# Fitting a minibinder to an AraC family regulator

The starting design is a 94-residue minibinder that lays its helices 3 and 4 against an AraC family transcriptional regulator from a Chitinophagaceae bacterium. The target sequence may be just one domain of that protein. All structures and binding changes here are computed, not observed in an experiment.

Target: MTIQEFKELDRTQQIMKFFSGVEVGKFEQDGILTECKQVDDFFVEYKIKITDYYQLGMECHSDTNLLAKYISPNQHIQSGNTGIR

Starting design: MRLAIMRTKELVGFVKGKVKGVDPEAEAKADATEKMYNDFVAAGSTDKEKLKEIAAKLLIVAQDFNKNHKTPAAEELNKQAYFAAKGIFDLILQ

Predicted starting complex, target first:
Amino acid sequence: MTIQEFKELDRTQQIMKFFSGVEVGKFEQDGILTECKQVDDFFVEYKIKITDYYQLGMECHSDTNLLAKYISPNQHIQSGNTGIR
Amino acid sequence: MRLAIMRTKELVGFVKGKVKGVDPEAEAKADATEKMYNDFVAAGSTDKEKLKEIAAKLLIVAQDFNKNHKTPAAEELNKQAYFAAKGIFDLILQ
Repeated sequence: MTIQEFKELDRTQQIMKFFSGVEVGKFEQDGILTECKQVDDFFVEYKIKITDYYQLGMECHSDTNLLAKYISPNQHIQSGNTGIR
Repeated sequence: MRLAIMRTKELVGFVKGKVKGVDPEAEAKADATEKMYNDFVAAGSTDKEKLKEIAAKLLIVAQDFNKNHKTPAAEELNKQAYFAAKGIFDLILQ
């Protein structure tokens, strides 16, 4: 599916697609936990405020430049030269 | 699959217990999702996508409850629901 099709899914389907995605990485910065997964040909970042677990939302990206900040073992990253696994 | 079903039962009970008597809308959504779970078990279902749907709906109840109430109990429920749902999905995908 495309980013536009993902954005048109209801919340239940978005969560199902995200949590079924391939782990790219996660990081914590400035009190925000971000988990990134690959969904089809694009990436979804799920962000949560750690102090009260308030959900900041999901952000979709087709650009692999944002992936450099994820230093985790995801050999299936589309960038091809991250070298993580 | 059996462990994922058991974890989902635990999450149903946890979400229901935290919202009962506090938020009628959250309680109604939790009850509807419990019915989905009970029907799934009664049918002897092994439909992975249906179990994922149940877990996702429980997380959404917890999310909305936390958004609307901002109490320590609501924060703990949302935290536990997030990790429980993630774990259920991981078990289903194994």

Binder helix 3 runs along the target helix bearing R11, T12, I15, M16, F19 and S20, with a salt bridge from binder D64 to target R11. Helix 4 also covers target F19 and reaches the strand residues E35, Y46 and I48. Both helices meet the target loop from D52 to Q55.

Each round changes the reference, meaning the best design so far. Changes always refer to binder residues.

## Helix 4, from the loop to the hydrophobic patch

Round 1. With E75R/F83Y, predicted binding comes out about equal to the reference. R75 rests on target D52 without the like-charge pairing of E75, and Y83 adds a hydrogen bond to target Y53. Both look chemically sensible, yet together they bring no clear gain, and neither is kept.

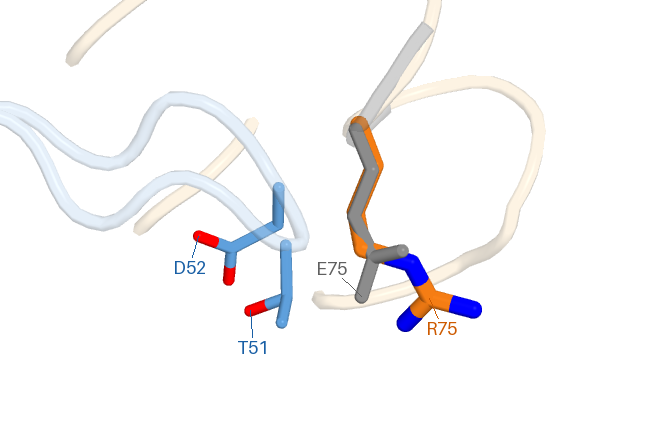
E75R near target T51 and D52, with the old side chain gray, the new one orange and target residues blue. Throughout, dashed lines are the polar contacts of just the one model drawn; the description keeps to bonds found in a majority of the models.

Round 2. After E75K/F89I, the predicted affinity is higher, and both changes enter the reference. K75 puts a positive charge against target D52, while the smaller I89 keeps target F19 and lets go of M16. Charge relief is a tempting explanation, but round 1 offered that too, so the credit stays with the pair.

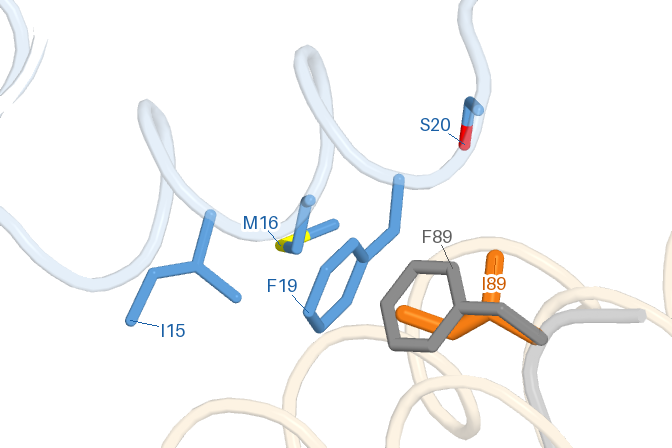
F89I beside target I15, M16, F19 and S20.

## The middle of the interface and its edges

Round 3. In silico, the Q63H/K86R variant's affinity declines relative to the reference. Q63 hydrogen-bonds to target R11 and Y46, whereas H63 turns to Y54 and Q55, bonding to the latter's backbone. R86 keeps the salt bridge to target E35 but sits near the positive K26 instead of K37. Either change could be responsible, and both are dropped.

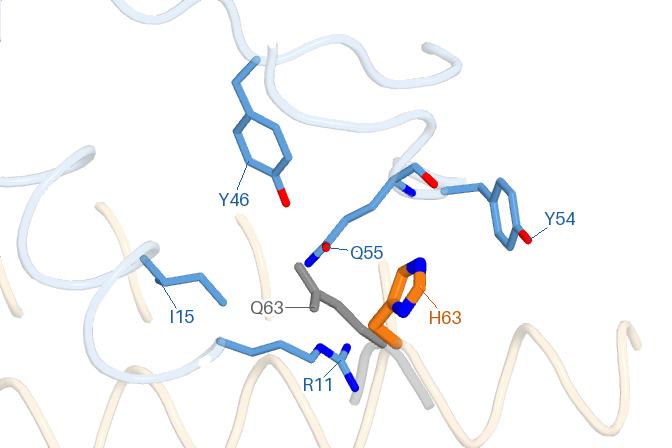
Q63H among target R11, I15, Y46, Y54 and Q55.

Round 4. The E49H/K52R/K79E/A85G mutant should bind much less avidly than the reference and is discarded. H49 leans more fully on target M16, and R52 preserves the contacts with M16 and S20. E79 still touches target Y53 but brings an acid to the loop carrying D52. G85 loses a light touch on target F19 and may loosen helix 4, since glycine favors helices poorly.

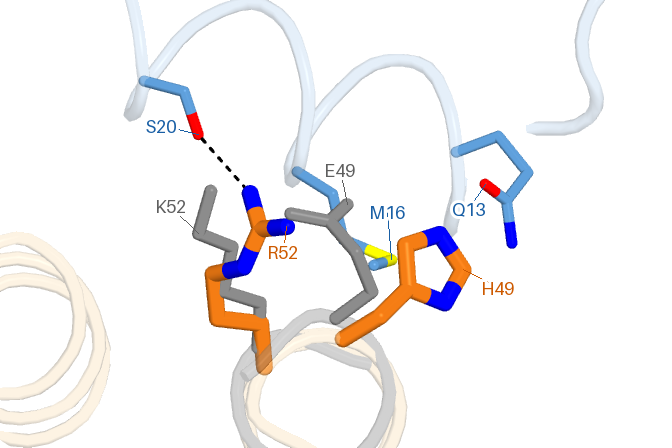
K52R and E49H near target Q13, M16 and S20.

Round 5. K52F/Q63F is modeled next and appears to impair binding, so the reference stands. F52 reaches target M16 and F19 but loses the hydrogen bond to S20. F63 lies on target R11 and Q55 and cannot make glutamine's bonds to R11 and Y46. The added rings apparently do not repay the lost polar contacts.

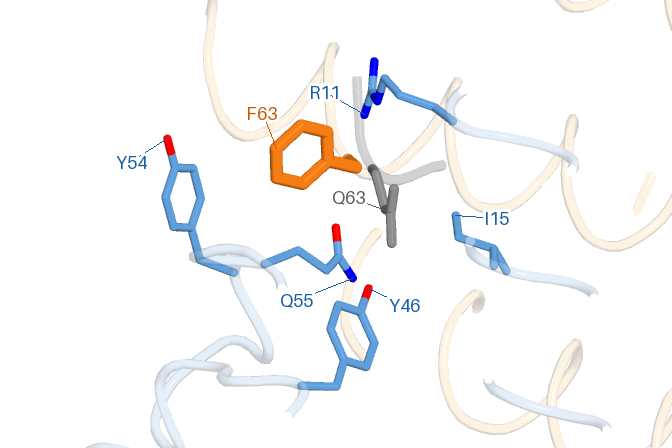
Q63F among target R11, I15, Y46, Y54 and Q55.

Round 6. With D64Q/N66L/K67Q/I89G, computed binding comes out far weaker, and nothing is kept. Q64 loses the salt bridge to target R11, and G89 leaves F19. L66 trades a bond to the target D52 backbone for packing on D52 and Y54, while Q67 gains a bond to Y54. The losses at 64 and 89 plausibly outweigh these additions.

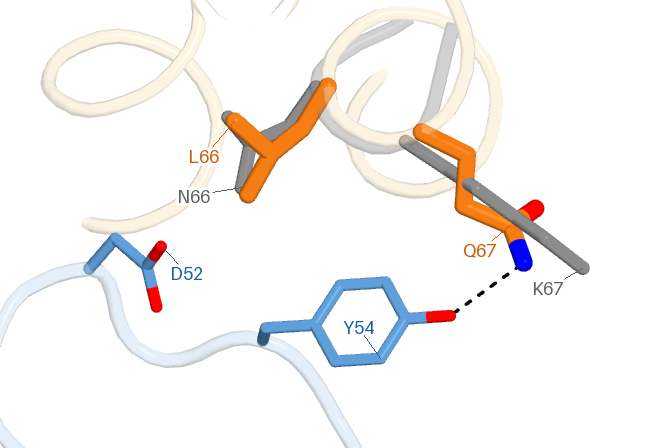
N66L and K67Q beside target D52 and Y54.

Round 7. After E49I/I60Q, the predicted affinity is lower, and the pair is set aside. I49 settles on target M16. I60 covers target R11, T12 and I15, whereas Q60 hydrogen-bonds to T12 and abandons I15. This spot may value a broad nonpolar surface over new hydrogen bonds.

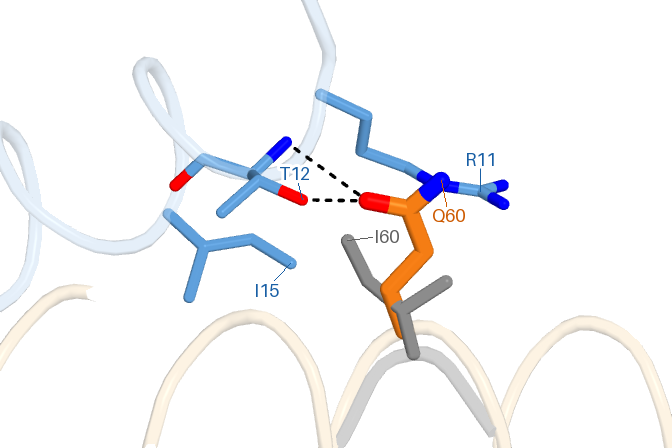
I60Q against target R11, T12 and I15.

Round 8. In silico, E49P/K79G loses affinity relative to the reference and is not retained. P49, like the glutamate, only grazes target M16. G79 gives up the lysine's packing on target Y53, which may matter, although both new residues can also unsettle a helix.

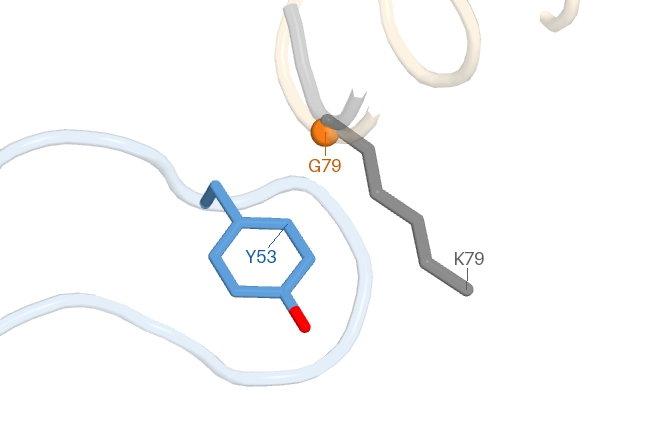
K79G beside target Y53.

Round 9. The I60Y/N66D mutant should bind more avidly and becomes the reference. Y60 keeps the contacts with target R11, T12 and I15 and extends to Q55, which its polar tip can hydrogen-bond. D66 loses the bond to the target D52 backbone and sits near that residue's like charge. Tyrosine is the likelier source of the gain, though it is not tested alone.

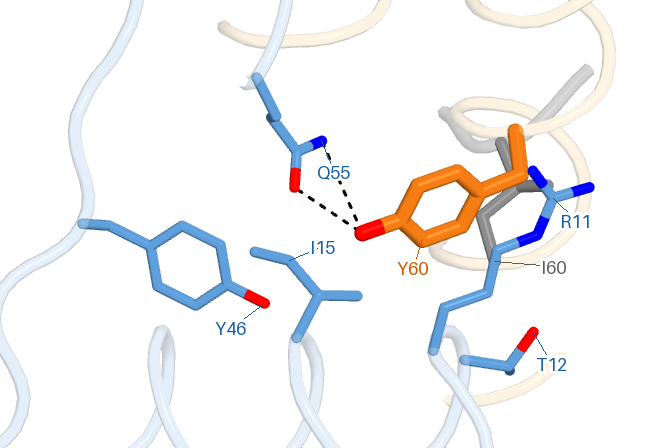
I60Y among target R11, T12, I15, Y46 and Q55.

## Charged positions around the rim

Round 10. Modeling K86R/L93D suggests greatly impaired binding, so neither change is adopted. R86 forms a salt bridge with target E35 but again approaches K26. D93 replaces packing on target S20 with a hydrogen bond. Farther away, binder Y60 slips off target T12 and I15, hinting that the whole fit shifts.

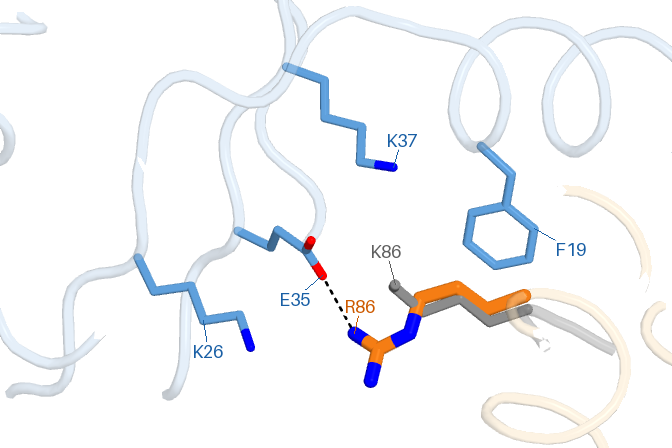
K86R among target F19, K26, E35 and K37.

Round 11. With K75E/I89F, predicted binding comes out far weaker, and the reference keeps K75 and I89. This reversal of round 2 restores the like-charge pairing with target D52 and the phenylalanine's contact with M16. Binder Y60 again loses target T12 and I15. The result supports the earlier pair without separating its members.

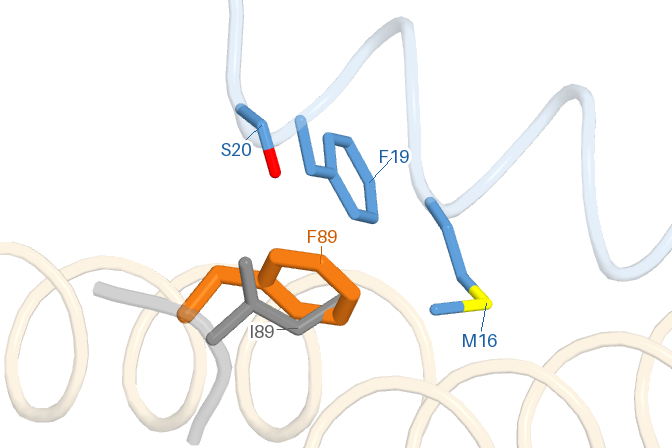
I89F beside target M16, F19 and S20.

Round 12. After D64T/K79E, the computed affinity is much lower, and both are dropped. T64 cannot replace the salt bridge to target R11. E79 keeps target Y53 but loses the packing and backbone hydrogen bond that K79 now has with D52, perhaps because the two acids repel.

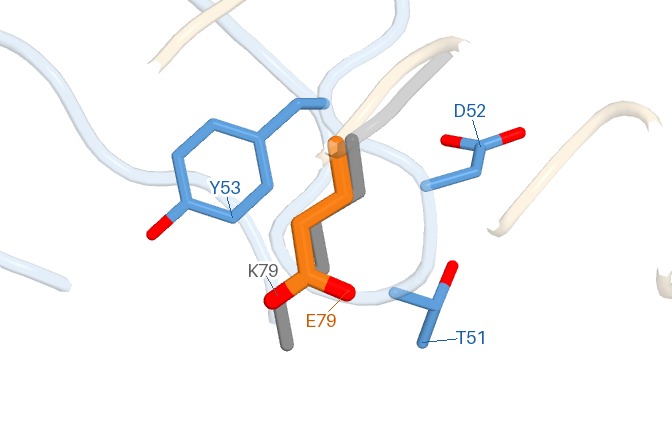
K79E near target T51, D52 and Y53.

## Contacts with the target's helix and loop

Round 13. In silico, the A56K/Q63E variant's affinity falls sharply, and it is rejected. The model finds no reliable placement for it, so only the old contacts offer clues. A56 lies close to target T12, I15 and M16, where lysine may not fit. E63 would put a charge where glutamine meets target Y54 and Q55.

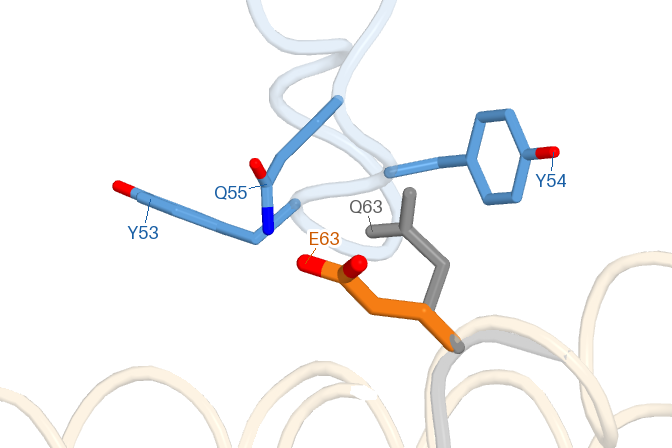
Q63E, overlaid on the reference pose, with target Y53, Y54 and Q55.

Round 14. The N78F/K79N mutant should bind far less avidly and is not kept. Its position on the target is uncertain. Phenylalanine cannot make the side-chain bond from N78 to the target D52 backbone, and the short N79 may cover D52 and Y53 less well than lysine.

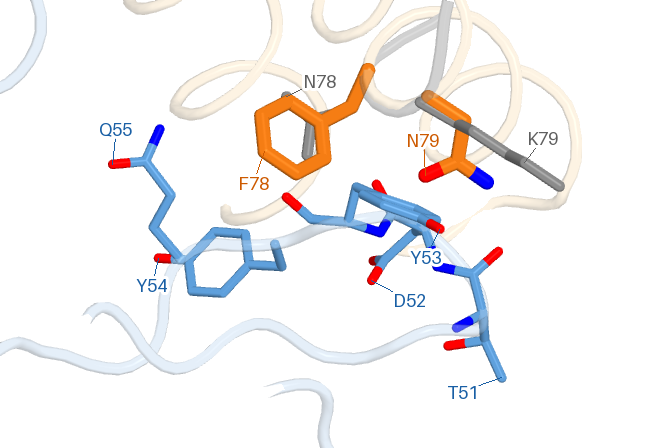
K79N and N78F, overlaid on the reference pose, with target T51, D52, Y53, Y54 and Q55.

Round 15. In the model, E49K/Y60R/K67E/K79R appears to impair binding severely, and the reference stays. No dependable pose emerges. R60 would replace the tyrosine with a positive charge beside target R11, a plausible liability. The changes at 49, 67 and 79, which face target M16, Y54 and Y53 respectively, cannot be judged separately.

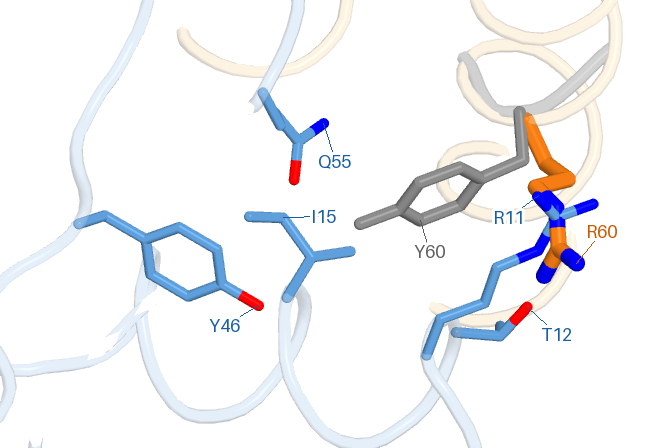
Y60R, overlaid on the reference pose, with target R11, T12, I15, Y46 and Q55.

Round 16. With T33V/Q63H/F83I/L93D, predicted binding comes out stronger, and all four changes are carried forward. V33, in helix 2, has no lasting contact with the target. H63 lies on target Y54 and Q55 without the glutamine's hydrogen bonds, I83 keeps Y53, and D93 bonds to S20. Binder E49 also gains a salt bridge to target K17, and I89 reaches M16.

Q63H and L93D each appeared earlier in a losing round alongside K86R. That casts suspicion on the arginine, although the surrounding sequence differs too.

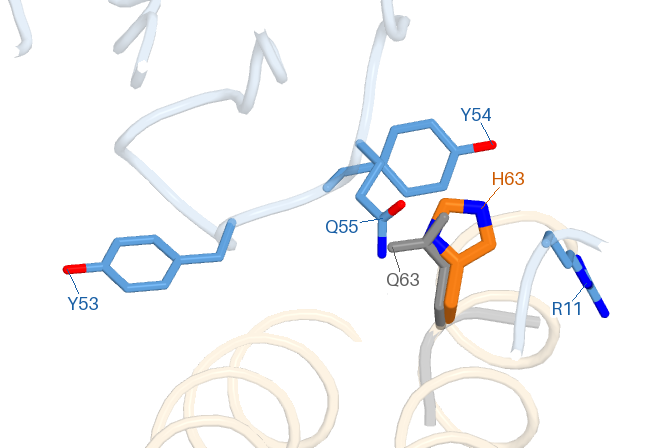
Q63H among target R11, Y53, Y54 and Q55.

Round 17. After L59N/A85Y, the predicted affinity is far lower, with no trustworthy pose, and the pair is discarded. L59 rests on target F19, and A85 just brushes it. Asparagine probably suits that nonpolar surface poorly, while tyrosine may be too large for the alanine's space.

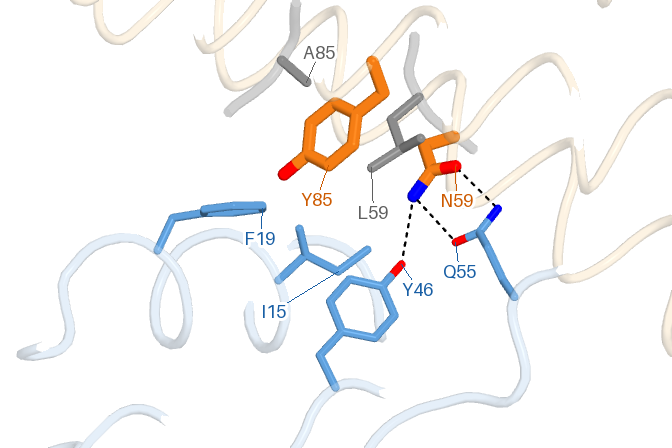
L59N and A85Y near target I15, F19, Y46 and Q55.

Round 18. In silico, affinity drops steeply for D64W/K67W/K86Q/I89L, which is not adopted. The model cannot place it with confidence. W64 removes the acid that pairs with target R11, and W67 adds bulk at Y54. Q86 and L89 alter side chains lying on target F19. Any of these could contribute.

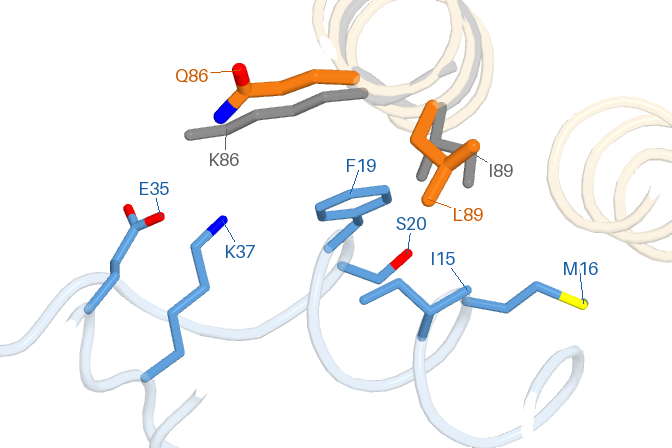
K86Q and I89L, overlaid on the reference pose, with target I15, M16, F19, S20, E35 and K37.

Round 19. The A56N/N78D mutant should bind much less avidly, leaving the reference unchanged. Its pose is also unresolved. N56 may crowd the target helix. D78 loses the amide that can donate hydrogen bonds to the backbone of target D52 and Y53, and it brings a negative charge near D52.

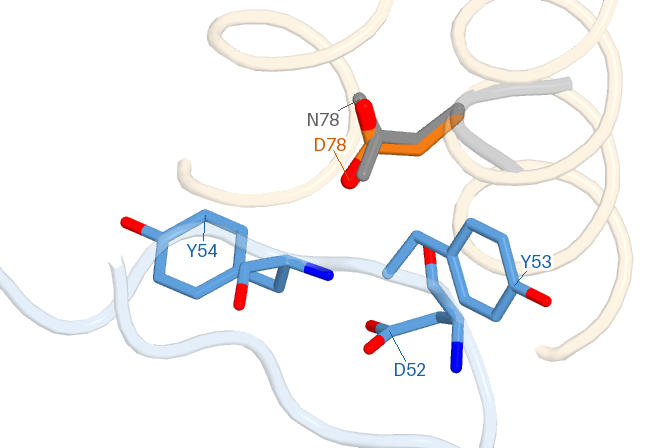
N78D, overlaid on the reference pose, with target D52, Y53 and Y54.

## The whole interface

The best design is the one from round 16, carrying T33V/I60Y/Q63H/N66D/E75K/F83I/F89I/L93D. It is predicted to bind far better than the start, with a confidently modeled interface.

Final design: MRLAIMRTKELVGFVKGKVKGVDPEAEAKADAVEKMYNDFVAAGSTDKEKLKEIAAKLLYVAHDFDKNHKTPAAKELNKQAYIAAKGIIDLIDQ

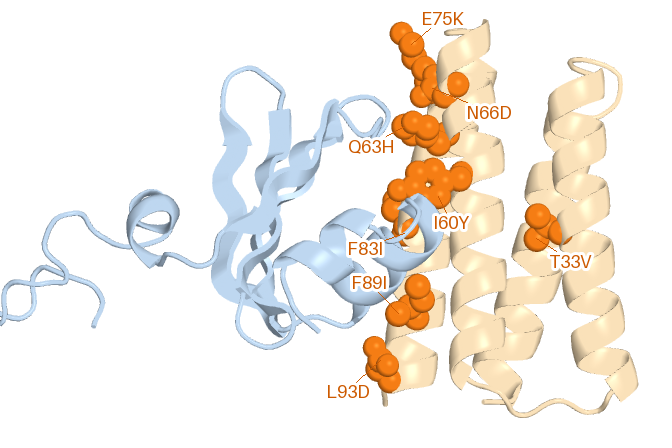
The final complex, with the target pale blue, the binder pale orange and side chains that differ from the start as orange spheres.

Because changes always come in groups, preferences at single positions are inferences. Along the target helix, the predictions favor nonpolar cover for F19 from binder L59, Y82 and I89, with small alanines at 56 and 85. They favor a tyrosine at 60 spanning target R11, T12, I15 and Q55, and an acid at 64 for R11. At the edge, binder K52 and D93 offer hydrogen bonds to target S20, and E49 pairs with K17.

At the target loop, the predictions favor lysines at 75 and 79 beside D52 and an amide at 78 for the backbone. Binder H63 and K67 lie on target Y54, and I83 on Y53. An acid is tolerated at 66, despite its closeness to target D52.

The designs that fare worse in the model suggest avoiding acids at 78 and 79, arginine at 60 or 86, larger side chains at 56 and 85, glycine at helical contact positions, and loss of the salt bridge to target R11.